# Designing a nanobody against the KH-like domain of Der

The target is the KH-like domain of the GTPase Der from Acinetobacter baumannii.

Target sequence: LKVSPAKLTQILNDATDQHQPPTVQGRRIKMRYAHMGGQNPPTIVIHGNKVDKTPADYRRYLENVFRKVYKLEGTPVKIEFKTSE

Starting nanobody: EVQLVESGGGVVQPGRSLRLSCAASGFEFHLYRMHWVRQAPGKGLEWIGNIYIAGITKYNPSLKSLVTISRDDSTNTLYLQMNSLRAEDTAIYYCARGSGGGRRGLLDYWGKGTLVTVSS

Folding the sequences together gives this model.
Amino acid sequence: LKVSPAKLTQILNDATDQHQPPTVQGRRIKMRYAHMGGQNPPTIVIHGNKVDKTPADYRRYLENVFRKVYKLEGTPVKIEFKTSE
Amino acid sequence: EVQLVESGGGVVQPGRSLRLSCAASGFEFHLYRMHWVRQAPGKGLEWIGNIYIAGITKYNPSLKSLVTISRDDSTNTLYLQMNSLRAEDTAIYYCARGSGGGRRGLLDYWGKGTLVTVSS
Repeated sequence: LKVSPAKLTQILNDATDQHQPPTVQGRRIKMRYAHMGGQNPPTIVIHGNKVDKTPADYRRYLENVFRKVYKLEGTPVKIEFKTSE
Repeated sequence: EVQLVESGGGVVQPGRSLRLSCAASGFEFHLYRMHWVRQAPGKGLEWIGNIYIAGITKYNPSLKSLVTISRDDSTNTLYLQMNSLRAEDTAIYYCARGSGGGRRGLLDYWGKGTLVTVSS
């Protein structure tokens, strides 16, 4: 699976608009953009503010969105978060 | 070029149901949030609802019980099912492509619309 950052970010923006990331200790997690990080397994790297604080249930939500859009049923999709300053 | 073509409009009796279609081409349909909007004679645009990339729908609260939006990404087609139609549902119905975030989002491409007339 090889997907451009623009397409991944488009899917990310749609997903976060549908279901906003949670507030953690009074601060909203902000997911800014995404890109591929690896192929085996497909790995999506998400950059943003406080993204390292993302709860497990929200991570699973995002995994399910990307799995459904790219029809990866039965294939693990790995999400890595990288926090920006 | 992006094209959106609505079909399925026509004259329908009150109380009946109608399904509208929107055939999409010229873009990767499955990567876009899609919307339905209508305009009754002499009135402004009224948002009906949207369907997100992953398939969850959101509706105008005043129309929620009347409408169902669905998509078929294998045929690049957006659908609007309308039930229990009333004369006030007479309008031109448009499909539109969402281009950005936020609740309203930007609707960057629109179809020409299909007319639905609810009349006895």

All structures and binding effects described here are predicted by computation, and none has been measured.

## CDR2 beside target Q18

The first variant is I56N, with residues numbered sequentially along each chain. The nanobody's I56 lies in CDR2, resting against target Q18. The modelled interaction gets much stronger, and this variant becomes the parent, the best design so far and the base for further replacements. N56 touches the same glutamine, so the contacts alone don't explain the gain. A small amide may suit this polar neighbour better than a hydrophobic branch does.

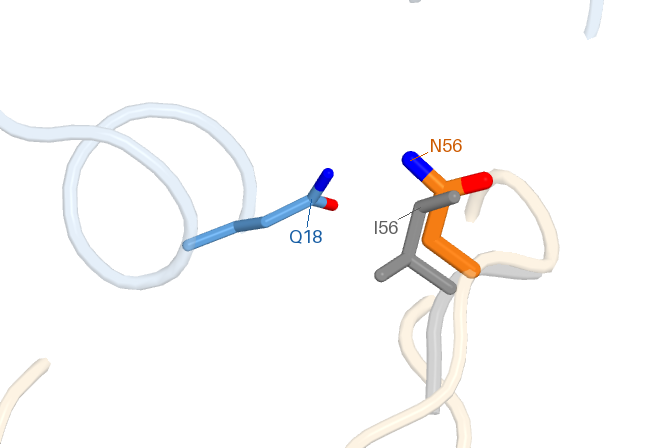
I56N beside target Q18, with the old side chain in gray, the new one in orange and the target in blue. These views use one predicted model apiece and draw its polar contacts as dashes; the description keeps to bonds found in a majority of the models.

## CDR3 and target D17

H30F/R104Q/L106I changes CDR1 and CDR3 together. R104 forms a salt bridge with target D17, while H30 and L106 make no lasting contact. The variant ranks level with the parent, which stays. The bridge disappears, I106 remains unengaged, F30 reaches target V69, and the nanobody's Y32 meets target Q10.

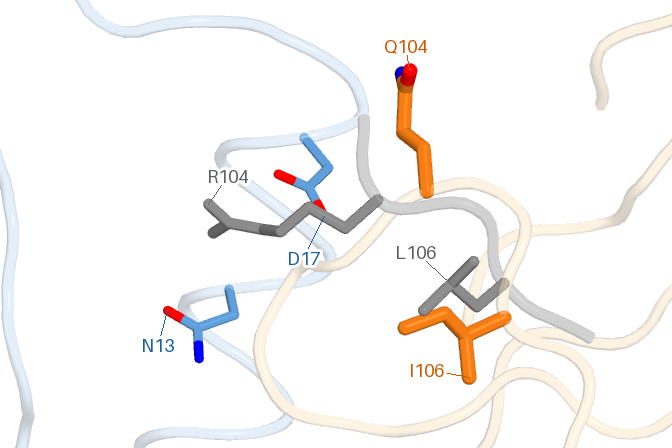
R104Q/L106I with target N13 and D17.

R104Q alone removes the charge facing target D17. It ranks slightly lower and is set aside. Glutamine only grazes the aspartate, so the lost salt bridge may account for the small cost.

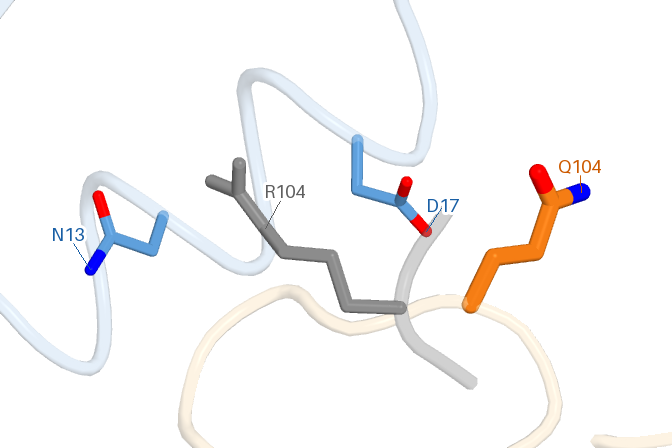
R104Q with target N13 and D17.

R104T replaces the same bridging arginine with a short, polar threonine. The modelled interaction is essentially unchanged, and the parent stays. Since T104 has no regular partner on the target, the salt bridge appears to contribute little.

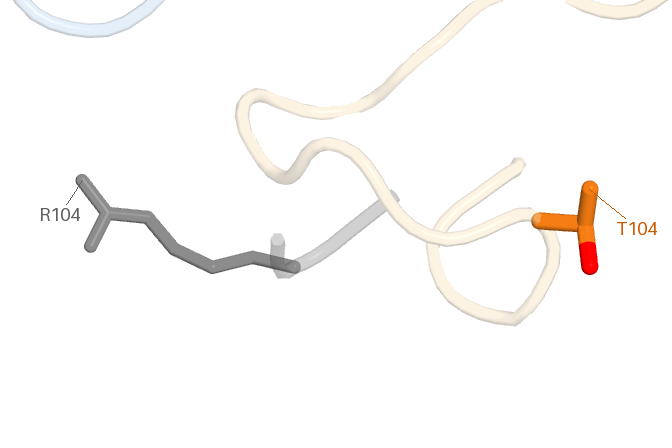
R104T, with the parent superimposed on the variant's pose.

## The loops around target D14 and V65

Y52Q removes a CDR2 ring that lies against target D14 and Q18. This variant ranks far lower and is dropped. The nanobody can no longer be placed reliably on the target, perhaps because a flexible glutamine cannot supply the ring's broad, flat surface.

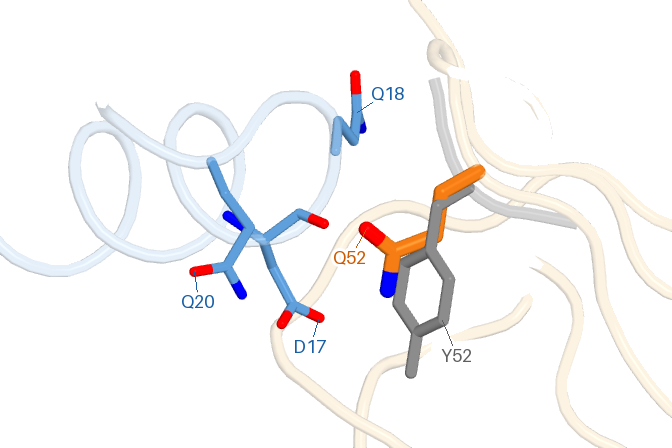
Y52Q with target D17, Q18 and Q20, the parent superimposed on the variant's pose.

G100A/R104Q/L106I alters three CDR3 residues, of which only R104 engages the target, at D17. The ranking holds steady, so the parent is retained. A100 brushes target Q10, and Q104 and I106 make no consistent contact. In CDR2, I53 trades target V69 for Q10, while A54 leans on target K68 and N56 hydrogen bonds to it. These shifts bring no net predicted benefit.

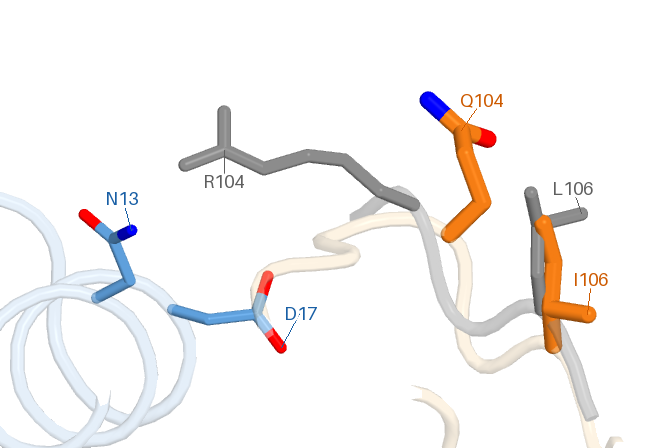
The R104Q/L106I portion of the variant, with target N13 and D17.

E28W/A54F/R103H spans all three loops. E28 forms a salt bridge with target K7, A54 sits against target V65, and R103 skims target D17. The modelled interaction gets much weaker, and the variant is discarded. No dependable pose emerges. Phenylalanine could crowd the space that alanine fits, or the lost charge pair could matter, but the replacements cannot be judged separately.

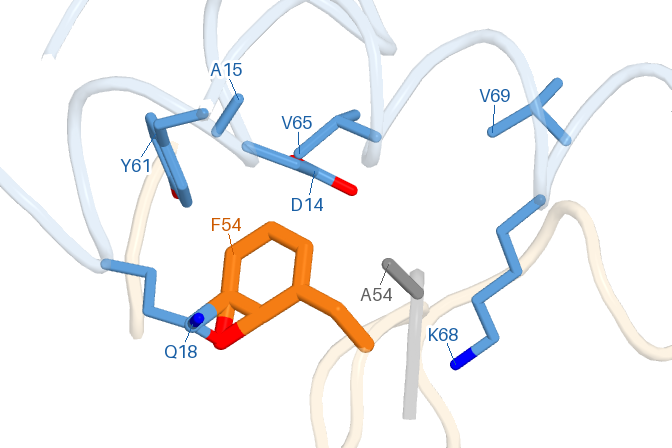
A54F among target D14, A15, Q18, Y61, V65, K68 and V69.

In N56Y/G102K/R104G, the outgoing N56 touches target Q18, while the G102 backbone and the R104 side chain both engage target D17. The result is roughly a tie, leaving the parent in place. Y56 contacts target Q18 and Y61, K102 lies along target N13 and hydrogen bonds to the backbone of target M31, and R103 reaches target Q20. These additions may simply offset the interactions lost at D17.

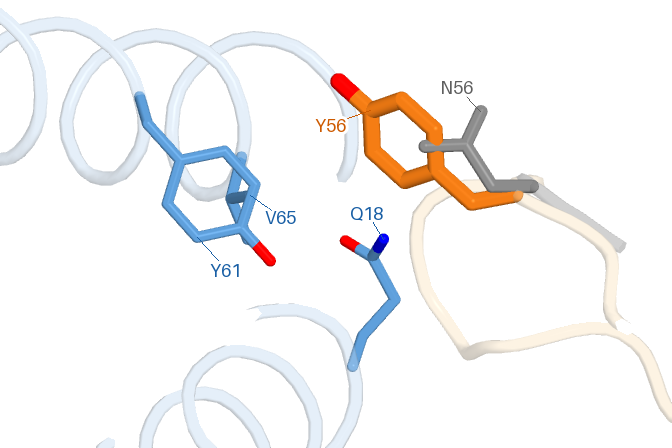
The N56Y portion of the variant, with target Q18, Y61 and V65.

## CDR1 and CDR3 along the target helix

L31K puts a charge into CDR1, where leucine nestles against target K7 and I11 and its backbone hydrogen bonds to target Q10. The variant falls far below the parent and is not kept. Its placement is uncertain, but a lysine would plausibly be unwelcome between a hydrophobic isoleucine and another positive charge.

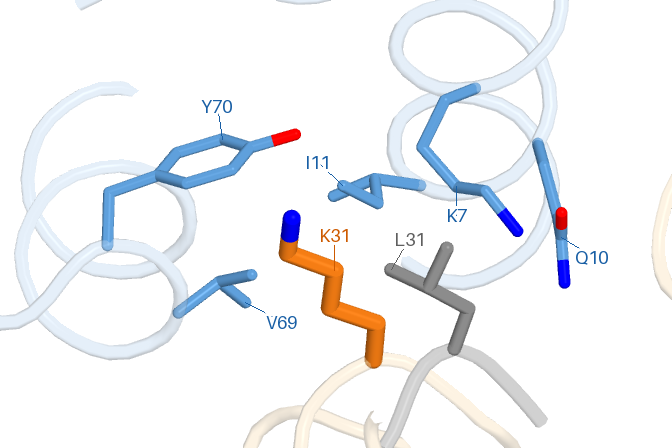
L31K with target K7, Q10, I11, V69 and Y70.

G102Y adds a large ring at a CDR3 glycine whose backbone hydrogen bonds to target D17. The ranking hardly moves, and glycine stays. Y102 loses that bond and only brushes target N13. Elsewhere, Y32 meets target Q10, A54 meets target K68, and I53 leaves target V69. This version of the loop seems able to accommodate bulk without profiting from it.

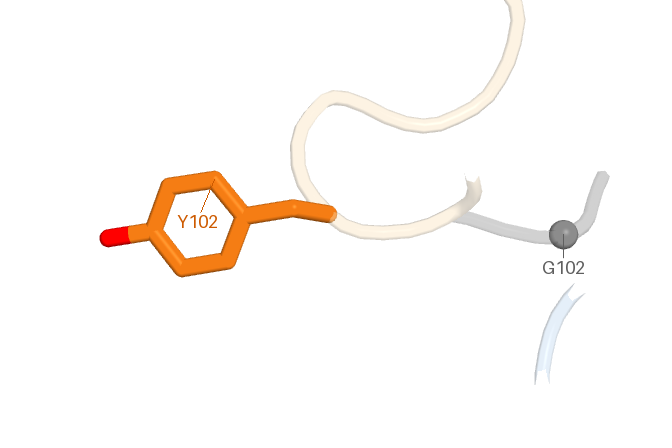
G102Y, with the parent overlaid on the variant's pose.

## CDR2 positions 52 and 56

N56Y now appears alone, replacing the asparagine next to target Q18. It probably ranks lower, so N56 remains. Tyrosine keeps that contact and adds target Y61, and the R103 backbone gains a hydrogen bond to target D17. The extra contacts don't explain the outcome, though together with I56N it suggests a preference for a small polar residue here.

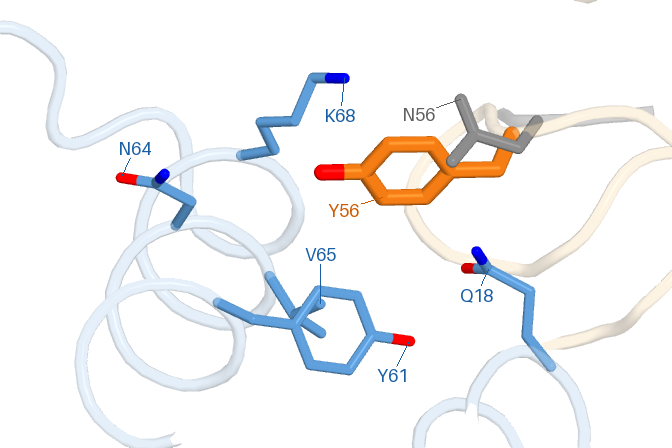
N56Y with target Q18, Y61, N64, V65 and K68.

Y52F takes just the hydroxyl off the ring that covers target D14 and Q18. The modelled interaction is about as strong as before, and the parent keeps its tyrosine. F52 preserves those contacts, while R104 picks up target N13. The hydroxyl therefore looks dispensable.

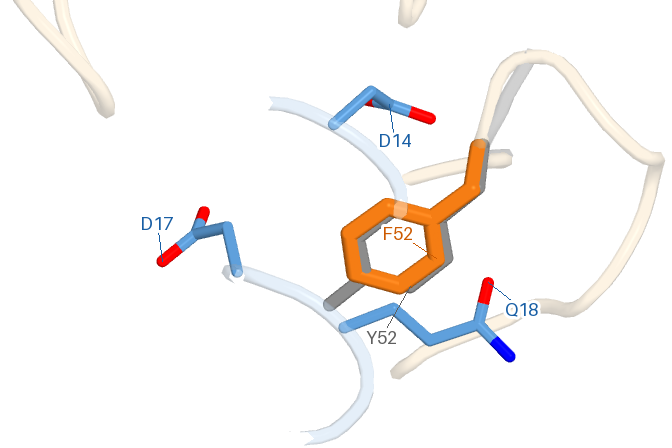
Y52F with target D14, D17 and Q18.

Y52R exchanges the same ring for a positive side chain beside target D14 and Q18. A large drop in rank follows, and the variant is rejected. Although arginine could in principle pair with the nearby aspartates, no convincing complex is predicted. The position seems to need an aromatic ring more than a complementary charge.

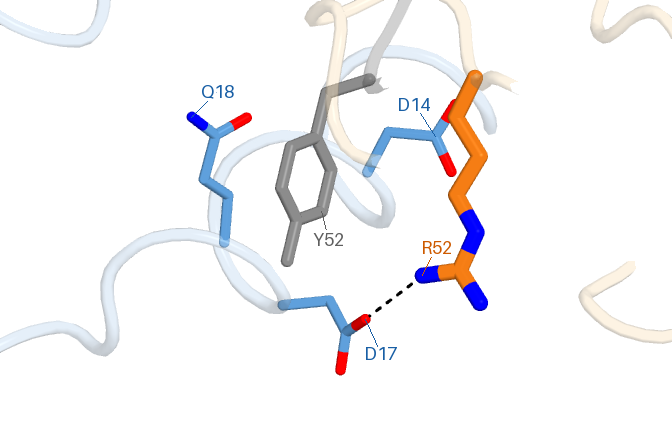
Y52R with target D14, D17 and Q18.

## The loops around target N13 and D14

S99P/G100A/R104Q changes two CDR3 residues with no lasting target contact, along with the arginine that bridges to target D17. The modelled interaction gets stronger, making this the new parent.

P99 and A100 do not engage the target, and Q104 only grazes D17. Their neighbours do gain contacts: G102 forms a backbone-to-backbone hydrogen bond with target D14, and R103 rests on target N13 and hydrogen bonds to it. Proline and alanine restrict backbone motion and may steady a useful loop shape. Proline is a tempting explanation, since G100A/R104Q brought no gain alongside L106I, but S99P is not tested alone.

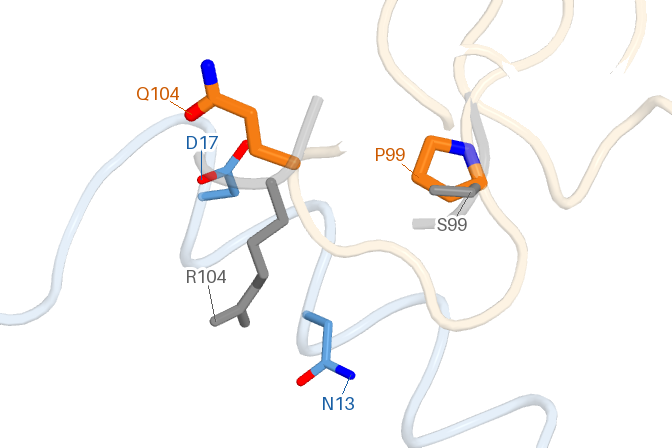
S99P/R104Q with target N13 and D17.

Y52L/G102L/R103T replaces the ring over target D14 and Q18, the glycine bonded to target D14, and the arginine at target N13. It ranks far lower and is abandoned. There is no trustworthy pose to inspect. Losing the ring fits the earlier results at position 52, although either CDR3 replacement could contribute.

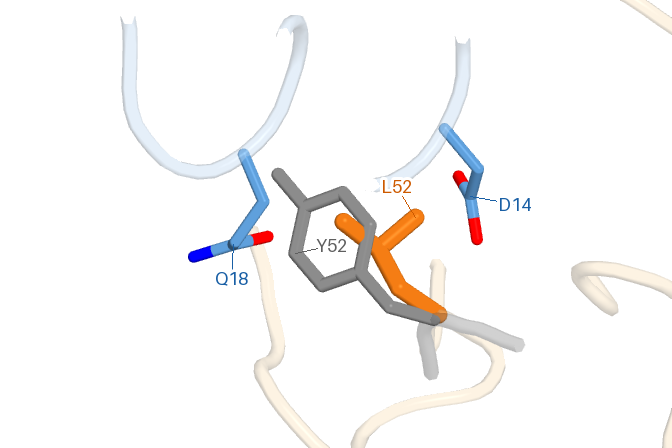
Y52L with target D14 and Q18.

M34L swaps one hydrophobic residue for another at a CDR1 position with no regular target contact. The two designs rank about equally, and methionine stays. Leucine also remains out of the interface, which probably explains the indifference.

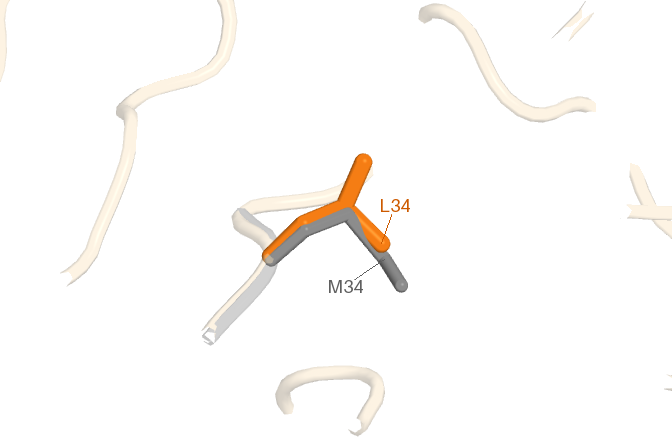
A close view of M34L in the nanobody.

G102K places a lysine where the glycine backbone pairs with that of target D14. The modelled interaction weakens, so the parent stands. K102 holds no steady contact, and R103 shifts from target N13 to D17. Lysine, in combination, and tyrosine were both tolerated here in the earlier parent, so the preference for glycine may belong to the reshaped loop.

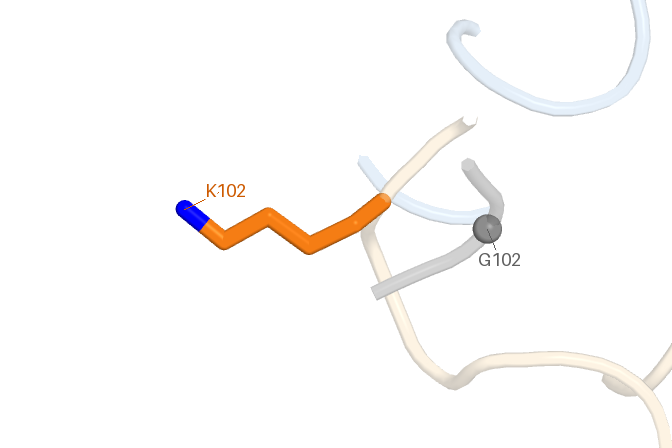
G102K, with the parent superimposed on the variant's pose.

G101N changes the adjacent glycine, whose backbone hydrogen bonds to target N13. This variant ranks slightly higher and becomes the parent. N101 keeps the bond, and the A100 backbone gains one to target Q10. The benefit may come from a small adjustment in loop shape, since the asparagine side chain shows no contact of its own.

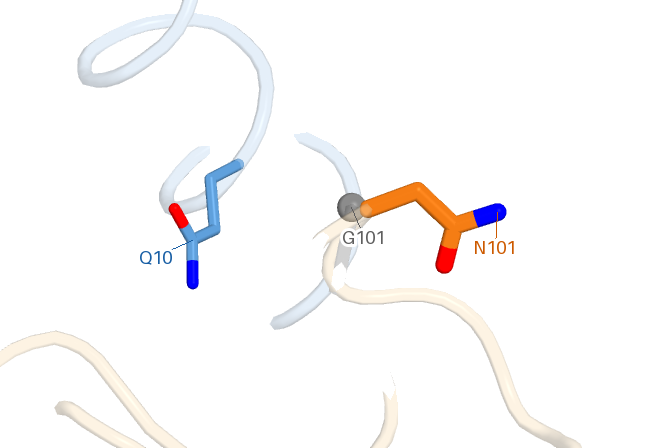
G101N with target Q10.

Q104G removes the side chain from a residue that hydrogen bonds to target D17 through its backbone. There is no appreciable change in rank, and Q104 is retained. Glycine makes the same bond, suggesting that the side chain matters little. Meanwhile R33 settles against target D17, I53 loses contact with target Q10 and I11, and R103 loses its hydrogen bond to target N13.

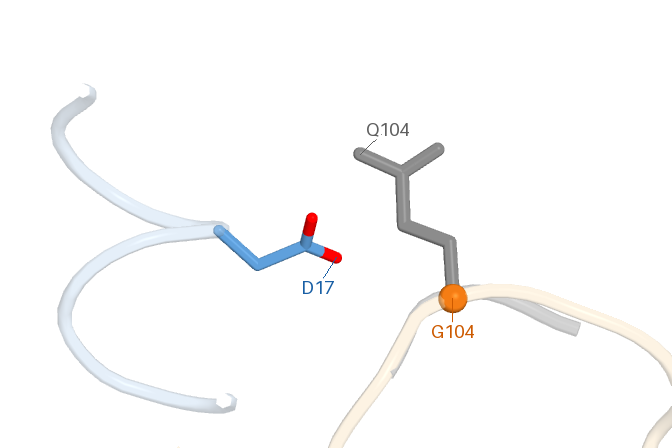
Q104G with target D17.

## The whole interface

The best design overall carries I56N/S99P/G100A/G101N/R104Q and ranks far higher than the starting nanobody, with a confidently predicted interface.

Final nanobody: EVQLVESGGGVVQPGRSLRLSCAASGFEFHLYRMHWVRQAPGKGLEWIGNIYIAGNTKYNPSLKSLVTISRDDSTNTLYLQMNSLRAEDTAIYYCARGPANGRQGLLDYWGKGTLVTVSS

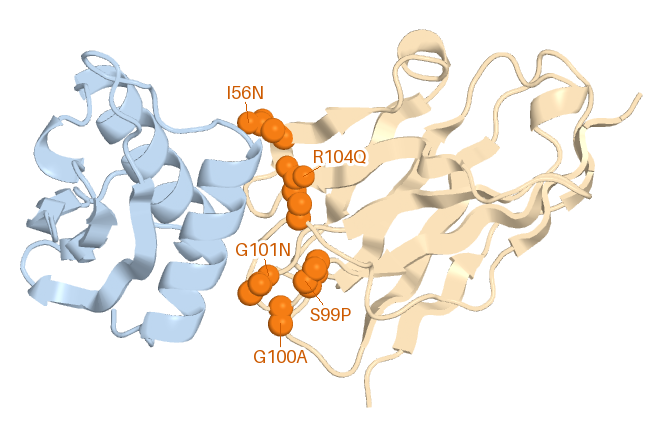
The final complex, with the target in pale blue, the nanobody in pale orange and the side chains that differ from the start as orange spheres.

The predictions favor a binder that follows the target's helical surface from K7 to Q18 and reaches across to V65, K68 and V69. On the nanobody, the clearest preferences are a hydrophobic leucine at 31, an aromatic tyrosine or phenylalanine at 52, and a small polar asparagine at 56. Around them, E28 pairs with target K7, R33 pairs with target D14 and D17, and I53 and A54 cover target V69 and V65. Those four are never changed alone, so their individual importance is less certain.

In CDR3, the predictions favor a loop that offers its backbone to target Q10, N13, D14 and D17. P99, A100, N101 and G102 appear to suit that shape, with R103 reaching target N13 and forming a salt bridge to D17. Position 104 accepts several kinds of side chain.

The predictions argue against lysine at 31, a nonaromatic residue at 52, isoleucine and probably tyrosine at 56, lysine at 102 in the reshaped loop, and the combination E28W/A54F/R103H. Larger side chains that merely reach more of the target bring no predicted gain in these variants.